# Antibody Fv variants against the La-type domain of La-related protein 7

The target was the HTH La-type RNA-binding domain of mouse La-related protein 7.

Target sequence: RSRVKQVLADIAKQVDFWFGDANLHKDKFLREQIEKSRDGYVDISLLVSFNKMKKLTTDGKLIARALKSSSVVELDLEGTRIRRKKPLGERPKDE

Starting Fv, with heavy (HC) and light (LC) chains each numbered sequentially: VH: QVQLVQSGAEVKKPGASVKVSCKASGYTFTDYEINWVRQATGQGLEWMGWMFPDLDLTGYAQKFQGRVTMTRNTSISTAYMELSSLRSEDTAVYYCARLSRFGDSPLSNPFDVWGQGTTVTVSS VL: QSVLTQPPSVSAAPGQKVTISCSGSSSKFESYSVYWYQQLPGTAPKLLIYSNNKRPSGIPDRFSGSKSGTSATLGITGLQTGDEADYYCGTNDVYPLFGAVFGGGTKLTVL

Modelled complex:
């Protein structure tokens, strides 16, 4: 119920949505940022540039902390970049 | 009874550091933020930063970034504020305050319990 | 972040009523709740009003608050000499820093 815990949860939910398969299928800009990277990492500072993230926080430490237990993304060793745990693959098949 | 009790007055020379303690009692220390607010003689209240004991997370006002460190020891329900590179302008009463859990939203949680204040005097 | 402007001083006689204003410089202030603190001489601030107009337990109903647009008001009726204090308005800026913002304070004199 603390404001810090609420913001951490909201950050994680937003980032997990952005980096999820459905959104990356539609989000050309974010997909291109991932594809430009050698190892699929993007800087947390990129996330701070998005309007939805600015409404949650501009503090990269809070973003990194929110994502430590994410099932969708993982942090690098320095805690300054993130990537998908699941490599970006082909578009989902119809099932 | 909910209470915050702070450490005693400090006299420091310019360039030194000061560490003020704030011991909480009467509530679950890790459930509430501790914020630090200072007040120079005859002046208004100036927010310094927040500290969330449960997760050991902080956020500092831009003015104090690089000079302030807020920590805690949960086993003794105590928060700390350390201010380094002291100047005469840092002479003030330093308060710890608990962020309430009552309010309309995250945007309206006031400080419901305050420590008694710690006077820090910085003089040459 | 917003600047909260208060008059530097107000005064009134015992038994009278007084109001203290608090004006926000940012349009975001319209969406923020306002709280008020009383600081008696030589003491720590004490929460007086929260959520614009609510009183914590133990605060008598002669203290009241209101907010309209970018302006908030603390009202005190039935003034007593024990009400001489500094009064601060404040709000929280939860995003992006979780910071607190205070007005400059208003000195109330009862004479």
């Amino acid at each position: 119920r603390s404001r810090v815990k609420q913001v951490l949860a909201d950050i994680a939910k937003q980032v997990d949505f952005w980096f999820g398969d459905a959104n990356l299928h539609k989000d050309k800009f974010l997909r291109e940022q991932i594809e430009k990277s050698r190892d699929g990492y993007v800087d947390i500072s990129l996330l701070v540039s998005f309007n939805k993230m600015k409404k949650l926080t501009t503090d990269g430490k809070l973003i990194a902390r929110a994502l430590k237990s994410s099932s969708v993304v993982e942090l690098d060793l320095e805690g300054t970049r993130i990537r998908r745990k699941k490599p970006l693959g082909e578009r989902p098949k119809d099932e | 009874q909910v209470q915050l009790v702070q450490s005693g007055a400090e006299v420091k020379k310019p360039g030194a550091s000061v560490k003020v303690s704030c011991k909480a009692s009467g509530y679950t220390f890790t459930d509430y933020e501790i914020n630090w607010v200072r007040q120079a003689t005859g002046q208004g209240l100036e927010w310094m930063g927040w500290m969330f004991p449960d997760l050991d997370l902080t956020g500092y006002a831009q003015k104090f970034q690089g000079r302030v460190t807020m920590t805690r020891n949960t086993s003794i329900s105590t928060a700390y504020m350390e201010l380094s590179s002291l100047r005469s302008e840092d002479t003030a009463v330093y308060y710890c305050a608990r962020l309430s859990r009552f309010g309309d939203s995250p945007l309206s949680n006031p400080f419901d319990v305050w420590g008694q204040g710690t006077t820090v005097t910085v003089s040459s | 972040q917003s600047v909260l402007t208060q008059p530097p001083s107000v005064s009134a006689a015992p038994g009278q009523k007084v109001t203290i204003s608090c004006s926000g410089s940012s349009s975001k202030f319209e969406s923020y709740s306002v709280y008020w603190y009383q600081q008696l001489p030589g003491t720590a601030p004490k929460l007086l009003i929260y959520s614009n107009n609510k009183r914590p337990s133990g605060i008598p109903d002669r203290f009241s608050g209101s907010k309209s647009g970018t302006s908030a008001t603390l009202g005190i009726t039935g003034l007593q000499t024990g009400d001489e204090a500094d009064y601060y308005c404040g709000t929280n800026d939860v995003y992006p820093l979780f910071g607190a913002v205070f007005g400059g304070g208003t000195k109330l004199t009862v004479l």

All structures were computed rather than measured, and every binding outcome is a prediction drawn from the modelled interface.

## Step 1: HC R101D and LC P96I

With HC R101D and LC P96I, the variant ranked about level with the start and was not kept. In CDR-H3, HC Arg101 had only grazed target Arg1, while LC Pro96 in CDR-L3 had rested against target Thr57 and Thr58. Neither new residue made a steady contact. Gains elsewhere may have compensated: HC Leu57 met target Leu8, and HC Thr58 hydrogen-bonded to target Lys61.

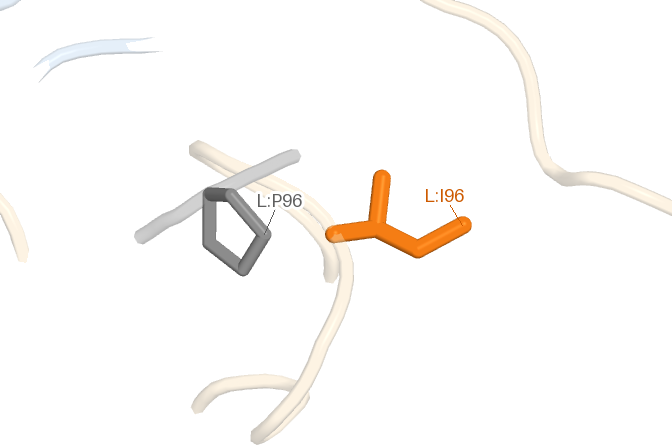
LC P96I, with the old binder laid onto the new pose, the old side chain gray and the new one orange; target residues, otherwise blue, are too distant to appear. These views use one predicted model apiece and draw its polar contacts as dashes; the text follows the consensus of the predictions, so the two can differ.

## Step 2: HC L55Q and T58W

The CDR-H2 replacements HC L55Q and T58W left predicted binding essentially unchanged, so the start was retained. HC Leu55 had lain against target Lys5 and Arg65, with a backbone hydrogen bond to the latter. Glutamine hydrogen-bonded to Arg65 but lost the packing. At HC position 58, a marginal contact with target Asp59 gave way to packing and a backbone hydrogen bond with target Lys61, possibly balancing that loss.

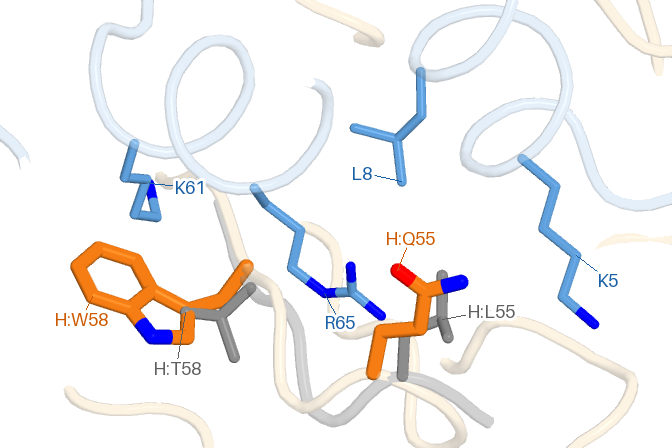
HC L55Q and T58W with target Lys5, Leu8, Lys61 and Arg65.

## Step 3: HC F52N, HC T58F and LC F98D

Combining HC F52N, HC T58F and LC F98D was predicted to diminish binding sharply. HC Phe52 had covered target Ser2, Val4 and Lys5, and LC Phe98 had contacted target Arg3, Val4 and Val7, whereas HC Thr58 had made little contact. The variant could not be placed reliably on the target. Putting polar groups in place of both rings around the nonpolar Val4 was a plausible cause, although no replacement was tested alone.

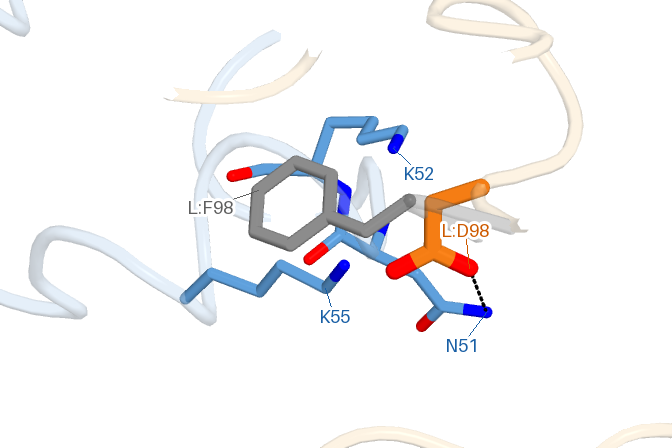
LC F98D, with the old binder laid onto the new pose, beside target Asn51, Lys52 and Lys55.

## Step 4: LC Y95S and F98S

The variant carrying LC Y95S and F98S ranked higher and became the best design so far. LC Ser95 gave up the tyrosine's contacts with target Lys55 and Leu56. LC Ser98 lost the phenylalanine's packing but kept its backbone hydrogen bond to target Arg3. Between them, LC Leu97 newly settled against target Arg3 and Val7. The smaller side chains may have let CDR-L3 bring this leucine onto the target helix, though their separate contributions were unresolved.

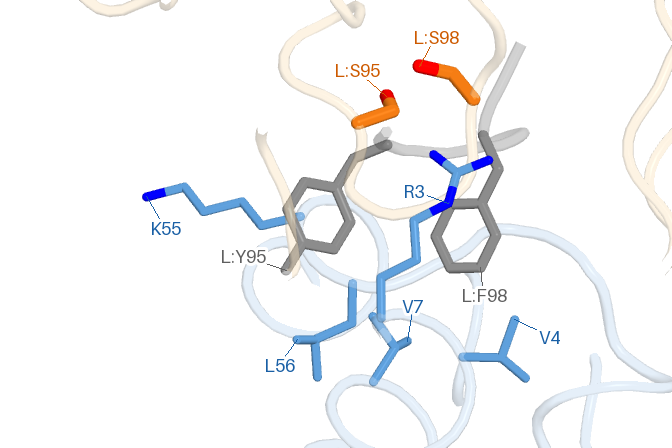
LC F98S and Y95S with target Arg3, Val4, Val7, Lys55 and Leu56.

## Step 5: HC L55D, HC D104L and LC V94S

Adding HC L55D, HC D104L and LC V94S to the step 4 design lowered its rank. HC Leu55, by now only loosely touching target Lys5, Leu8 and Arg65, became an aspartate that formed a salt bridge with Arg65. HC Leu104 just reached target Arg1 and Arg3, and LC position 94 remained out of contact. The contacts did not explain the decline, although the cost of stripping water from HC Asp55 might have outweighed its new ion pair.

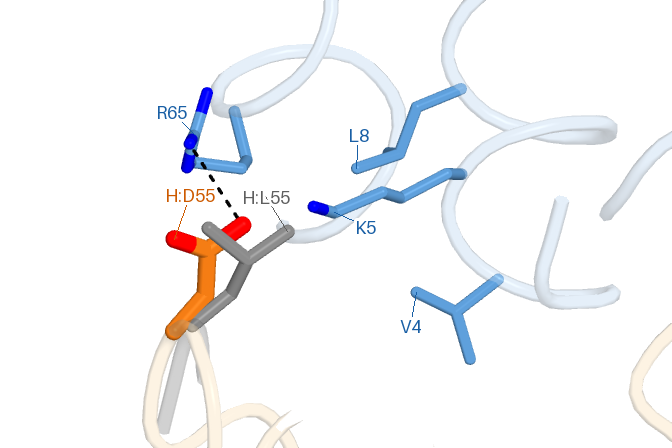
HC L55D with target Val4, Lys5, Leu8 and Arg65.

## Step 6: HC L57W, HC P106E and LC P96D

Together, HC L57W, HC P106E and LC P96D ranked far below the best design so far. HC Leu57 had sat against target Leu62 and Arg65, LC Pro96 against target Lys55 and Leu56, and HC Pro106 loosely beside target Arg1 and Arg3. No dependable complex emerged. Tryptophan may have been too bulky for the leucine's site, and exchanging both prolines for acids may have loosened the loops.

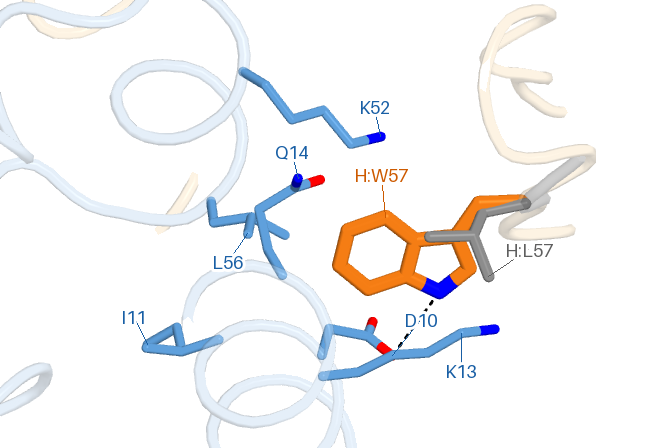
HC L57W, with the old binder laid onto the new pose, near target Asp10, Ile11, Lys13, Gln14, Lys52 and Leu56.

## Step 7: HC E33D and LC P96M

A large drop in predicted binding followed HC E33D and LC P96M. In CDR-H1, HC Glu33 had formed a salt bridge with target Arg3 and lain against both it and Val4. The variant's placement was uncertain, so new contacts could not be assigned. Aspartate keeps the charge but is one methylene shorter and may not have reached the arginine. Losing the rigid LC Pro96 beside target Lys55 and Leu56 could also have mattered.

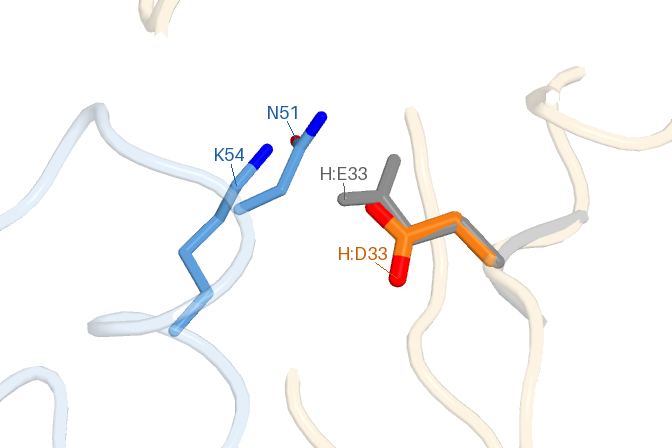
HC E33D, with the old binder laid onto the new pose, near target Asn51 and Lys54.

## Step 8: HC W50I and P106Y

The pair HC W50I and P106Y ranked much lower than the best design so far. HC Trp50 in CDR-H2 had spanned target Val4 and Leu62, a nonpolar patch that isoleucine was probably too small to cover. Tyrosine also added bulk where HC Pro106 had only brushed target Arg1 and Arg3. Without a trustworthy model of the complex, these effects could not be separated.

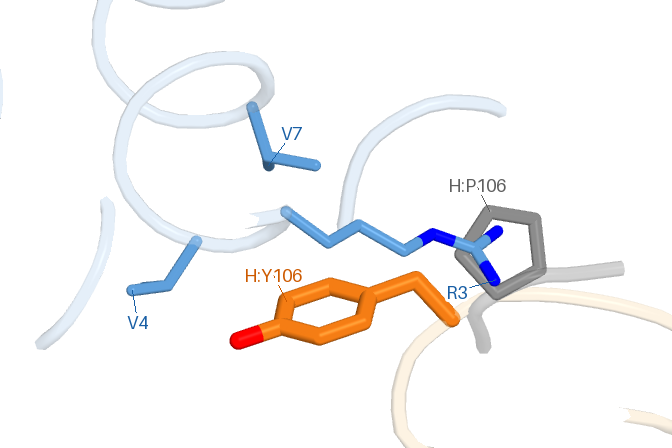
HC P106Y, with the old binder laid onto the new pose, beside target Arg3, Val4 and Val7.

## Step 9: HC W50Y, HC D54W and LC S98E

The replacements HC W50Y, HC D54W and LC S98E were predicted to diminish binding greatly. They shrank the ring over target Val4 and Leu62, removed the acid paired with target Lys5, and put a longer, charged residue where the LC backbone had bonded to target Arg3. The Fv found no well-defined position, and any of these changes could have been responsible.

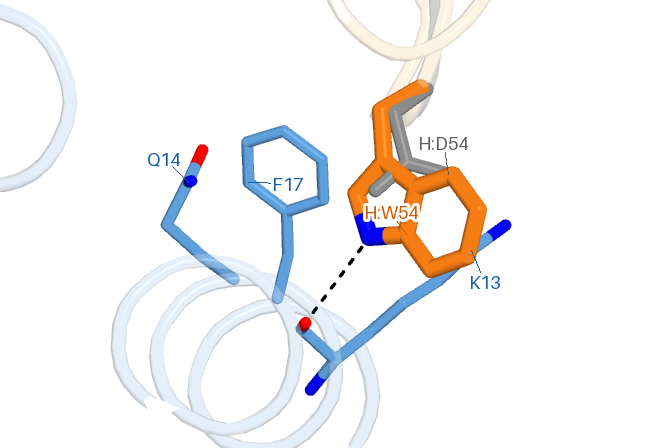
HC D54W, with the old binder laid onto the new pose, near target Lys13, Gln14 and Phe17.

## Step 10: HC N35W, HC R101Q and LC S98Y

With HC N35W, HC R101Q and LC S98Y, the design ranked far lower. HC Trp35 pressed against target Arg3, which the asparagine had scarcely reached, while HC Gln101 only skimmed target Arg1 and Ser2 where arginine had leaned on Arg1. LC Tyr98 lost the backbone hydrogen bond to Arg3 and instead bonded to target Thr57 and the backbone of Asp59. LC Leu97 also left Arg3 and met target Leu62. The added bulk appeared to have shifted CDR-L3 away from the arginine.

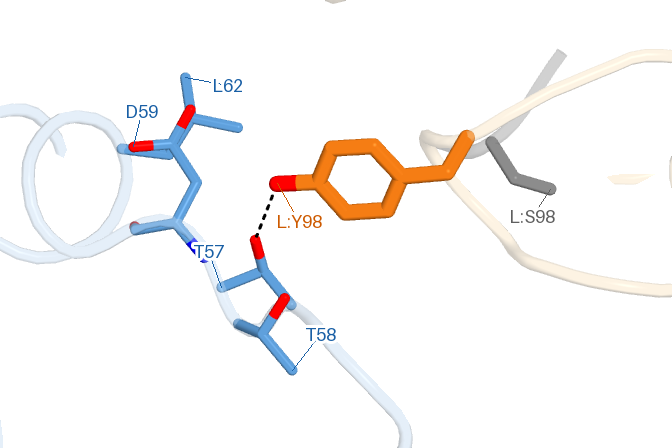
LC S98Y with target Thr57, Thr58, Asp59 and Leu62.

## Step 11: HC L55D and L57D

Predicted binding fell steeply with HC L55D and L57D, leaving the step 4 design in place. HC Leu57 had contacted target Leu62 and Arg65, with HC Leu55 at the margin of the interface, and the variant yielded no reliable arrangement. Despite the nearby target Lys5 and Arg65, acids probably suited this partly nonpolar surface poorly and may have repelled the neighbouring HC Asp54.

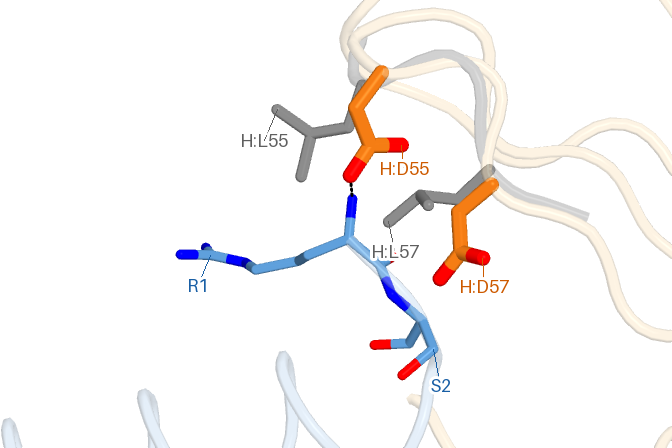
HC L57D and L55D, with the old binder laid onto the new pose, near target Arg1 and Ser2.

## Step 12: HC L107Y, LC E30V and LC A100P

The combination of HC L107Y, LC E30V and LC A100P was predicted to boost binding slightly, and all three were carried forward. In CDR-H3, HC Leu107 had contacted only target Arg3, whereas the larger tyrosine extended along the helix to Gln6 and Val7 as well. Neither LC position held a steady contact before or after. The ring's broader coverage was the simplest explanation, though indirect effects on loop shape remained possible.

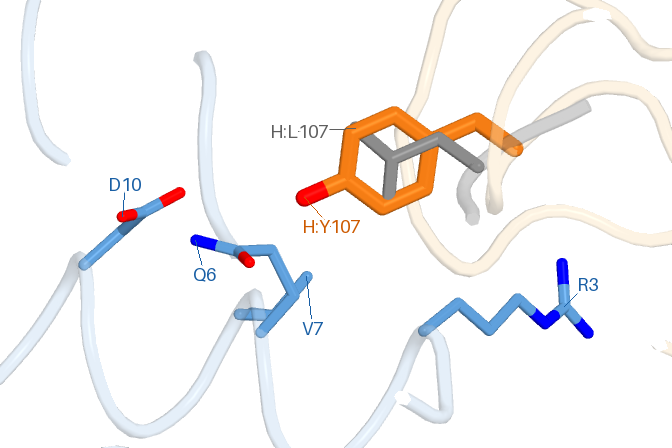
HC L107Y with target Arg3, Gln6, Val7 and Asp10.

## Step 13: HC R101Q and P106V

Introducing HC R101Q and P106V gave a variant that ranked slightly higher and became the best design so far. HC Val106 preserved the proline's contact with target Arg3 and added target Gln6, suggesting that a compact branched side chain fitted this side of the helix. HC position 101 stayed peripheral, with glutamine grazing target Arg1 and Ser2. Its acceptance here suggested that it had not been the main problem in step 10.

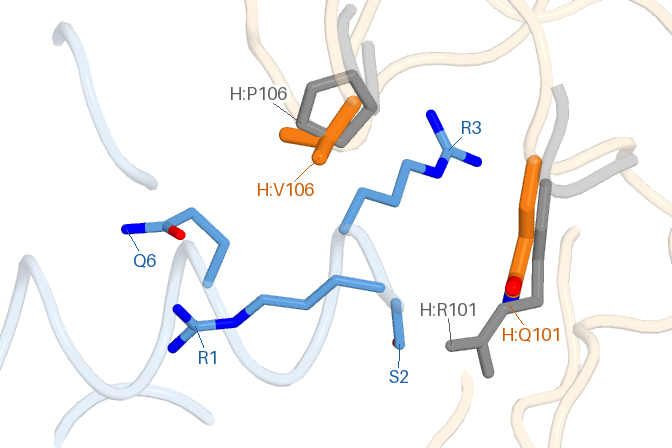
HC P106V and R101Q with target Arg1, Ser2, Arg3 and Gln6.

## Step 14: HC L55D, LC S95V and LC L97I

The variant with HC L55D, LC S95V and LC L97I ranked lower and was set aside. HC Asp55 traded a backbone hydrogen bond to target Arg65 for a salt bridge, and LC Val95 gained contact with target Lys55. However, LC Ile97 touched only target Arg3, where leucine had also covered Val4 and Val7, perhaps because isoleucine branches closer to the backbone. HC Asp54 also lost its salt bridge to target Lys5, HC Tyr107 its contact with Val7, and LC Pro96 its backbone hydrogen bond to Arg3. These losses apparently outweighed the gains.

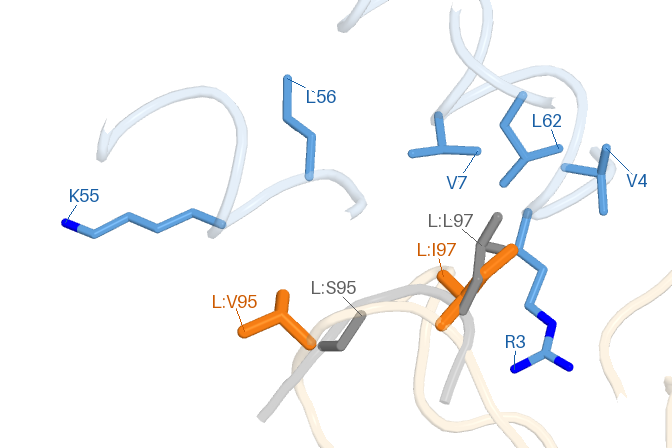
LC L97I and S95V with target Arg3, Val4, Val7, Lys55, Leu56 and Leu62.

## The resulting design and the target's preferences

The step 13 design was the best overall, ranking far above the start with a confidently predicted interface. It carried HC R101Q, P106V and L107Y, and LC E30V, Y95S, F98S and A100P.

Final sequence: VH: QVQLVQSGAEVKKPGASVKVSCKASGYTFTDYEINWVRQATGQGLEWMGWMFPDLDLTGYAQKFQGRVTMTRNTSISTAYMELSSLRSEDTAVYYCARLSQFGDSVYSNPFDVWGQGTTVTVSS VL: QSVLTQPPSVSAAPGQKVTISCSGSSSKFVSYSVYWYQQLPGTAPKLLIYSNNKRPSGIPDRFSGSKSGTSATLGITGLQTGDEADYYCGTNDVSPLSGPVFGGGTKLTVL

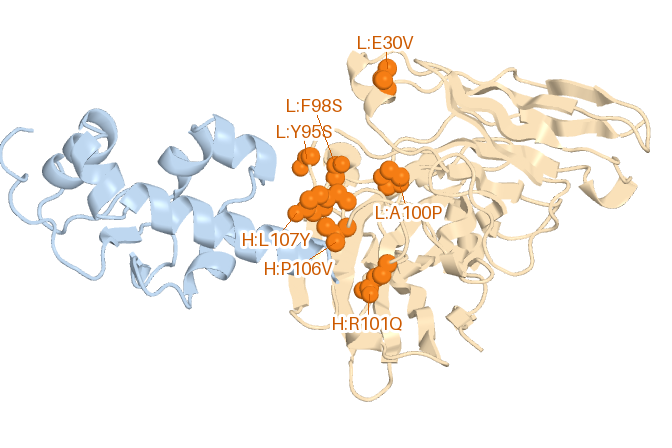
The whole final complex, with the target pale blue, the binder pale orange and side chains that differ from the start as orange spheres.

The predictions favored a binder that enclosed target Arg3 and covered the adjoining helix. Arg3 received a salt bridge from HC Glu33, backbone hydrogen bonds from LC Pro96 and Ser98, and packing from HC Leu99, Val106 and Tyr107. The aromatic HC Trp50 and Phe52 covered target Val4, LC Leu97 spanned Arg3, Val4 and Val7, and HC Tyr107 reached Val7 and hydrogen-bonded to target Asp10. Alongside, the acidic HC Asp54 paired with target Lys5, and the aliphatic HC Leu57 lay against target Leu62 and Arg65.

Because replacements always came in groups, preferences at single positions remained inferences. The predictions favored small neutral residues at LC 95 and 98 flanking proline and leucine, a compact residue at HC 106 and a tyrosine at HC 107, while HC 101 tolerated change. They disfavored designs that shortened HC Glu33, shrank the aromatics at HC 50 or 52, or placed bulky or acidic residues at HC 57 or LC 98. Every design with aspartate at HC 55 also ranked lower, even when it gained a salt bridge to target Arg65.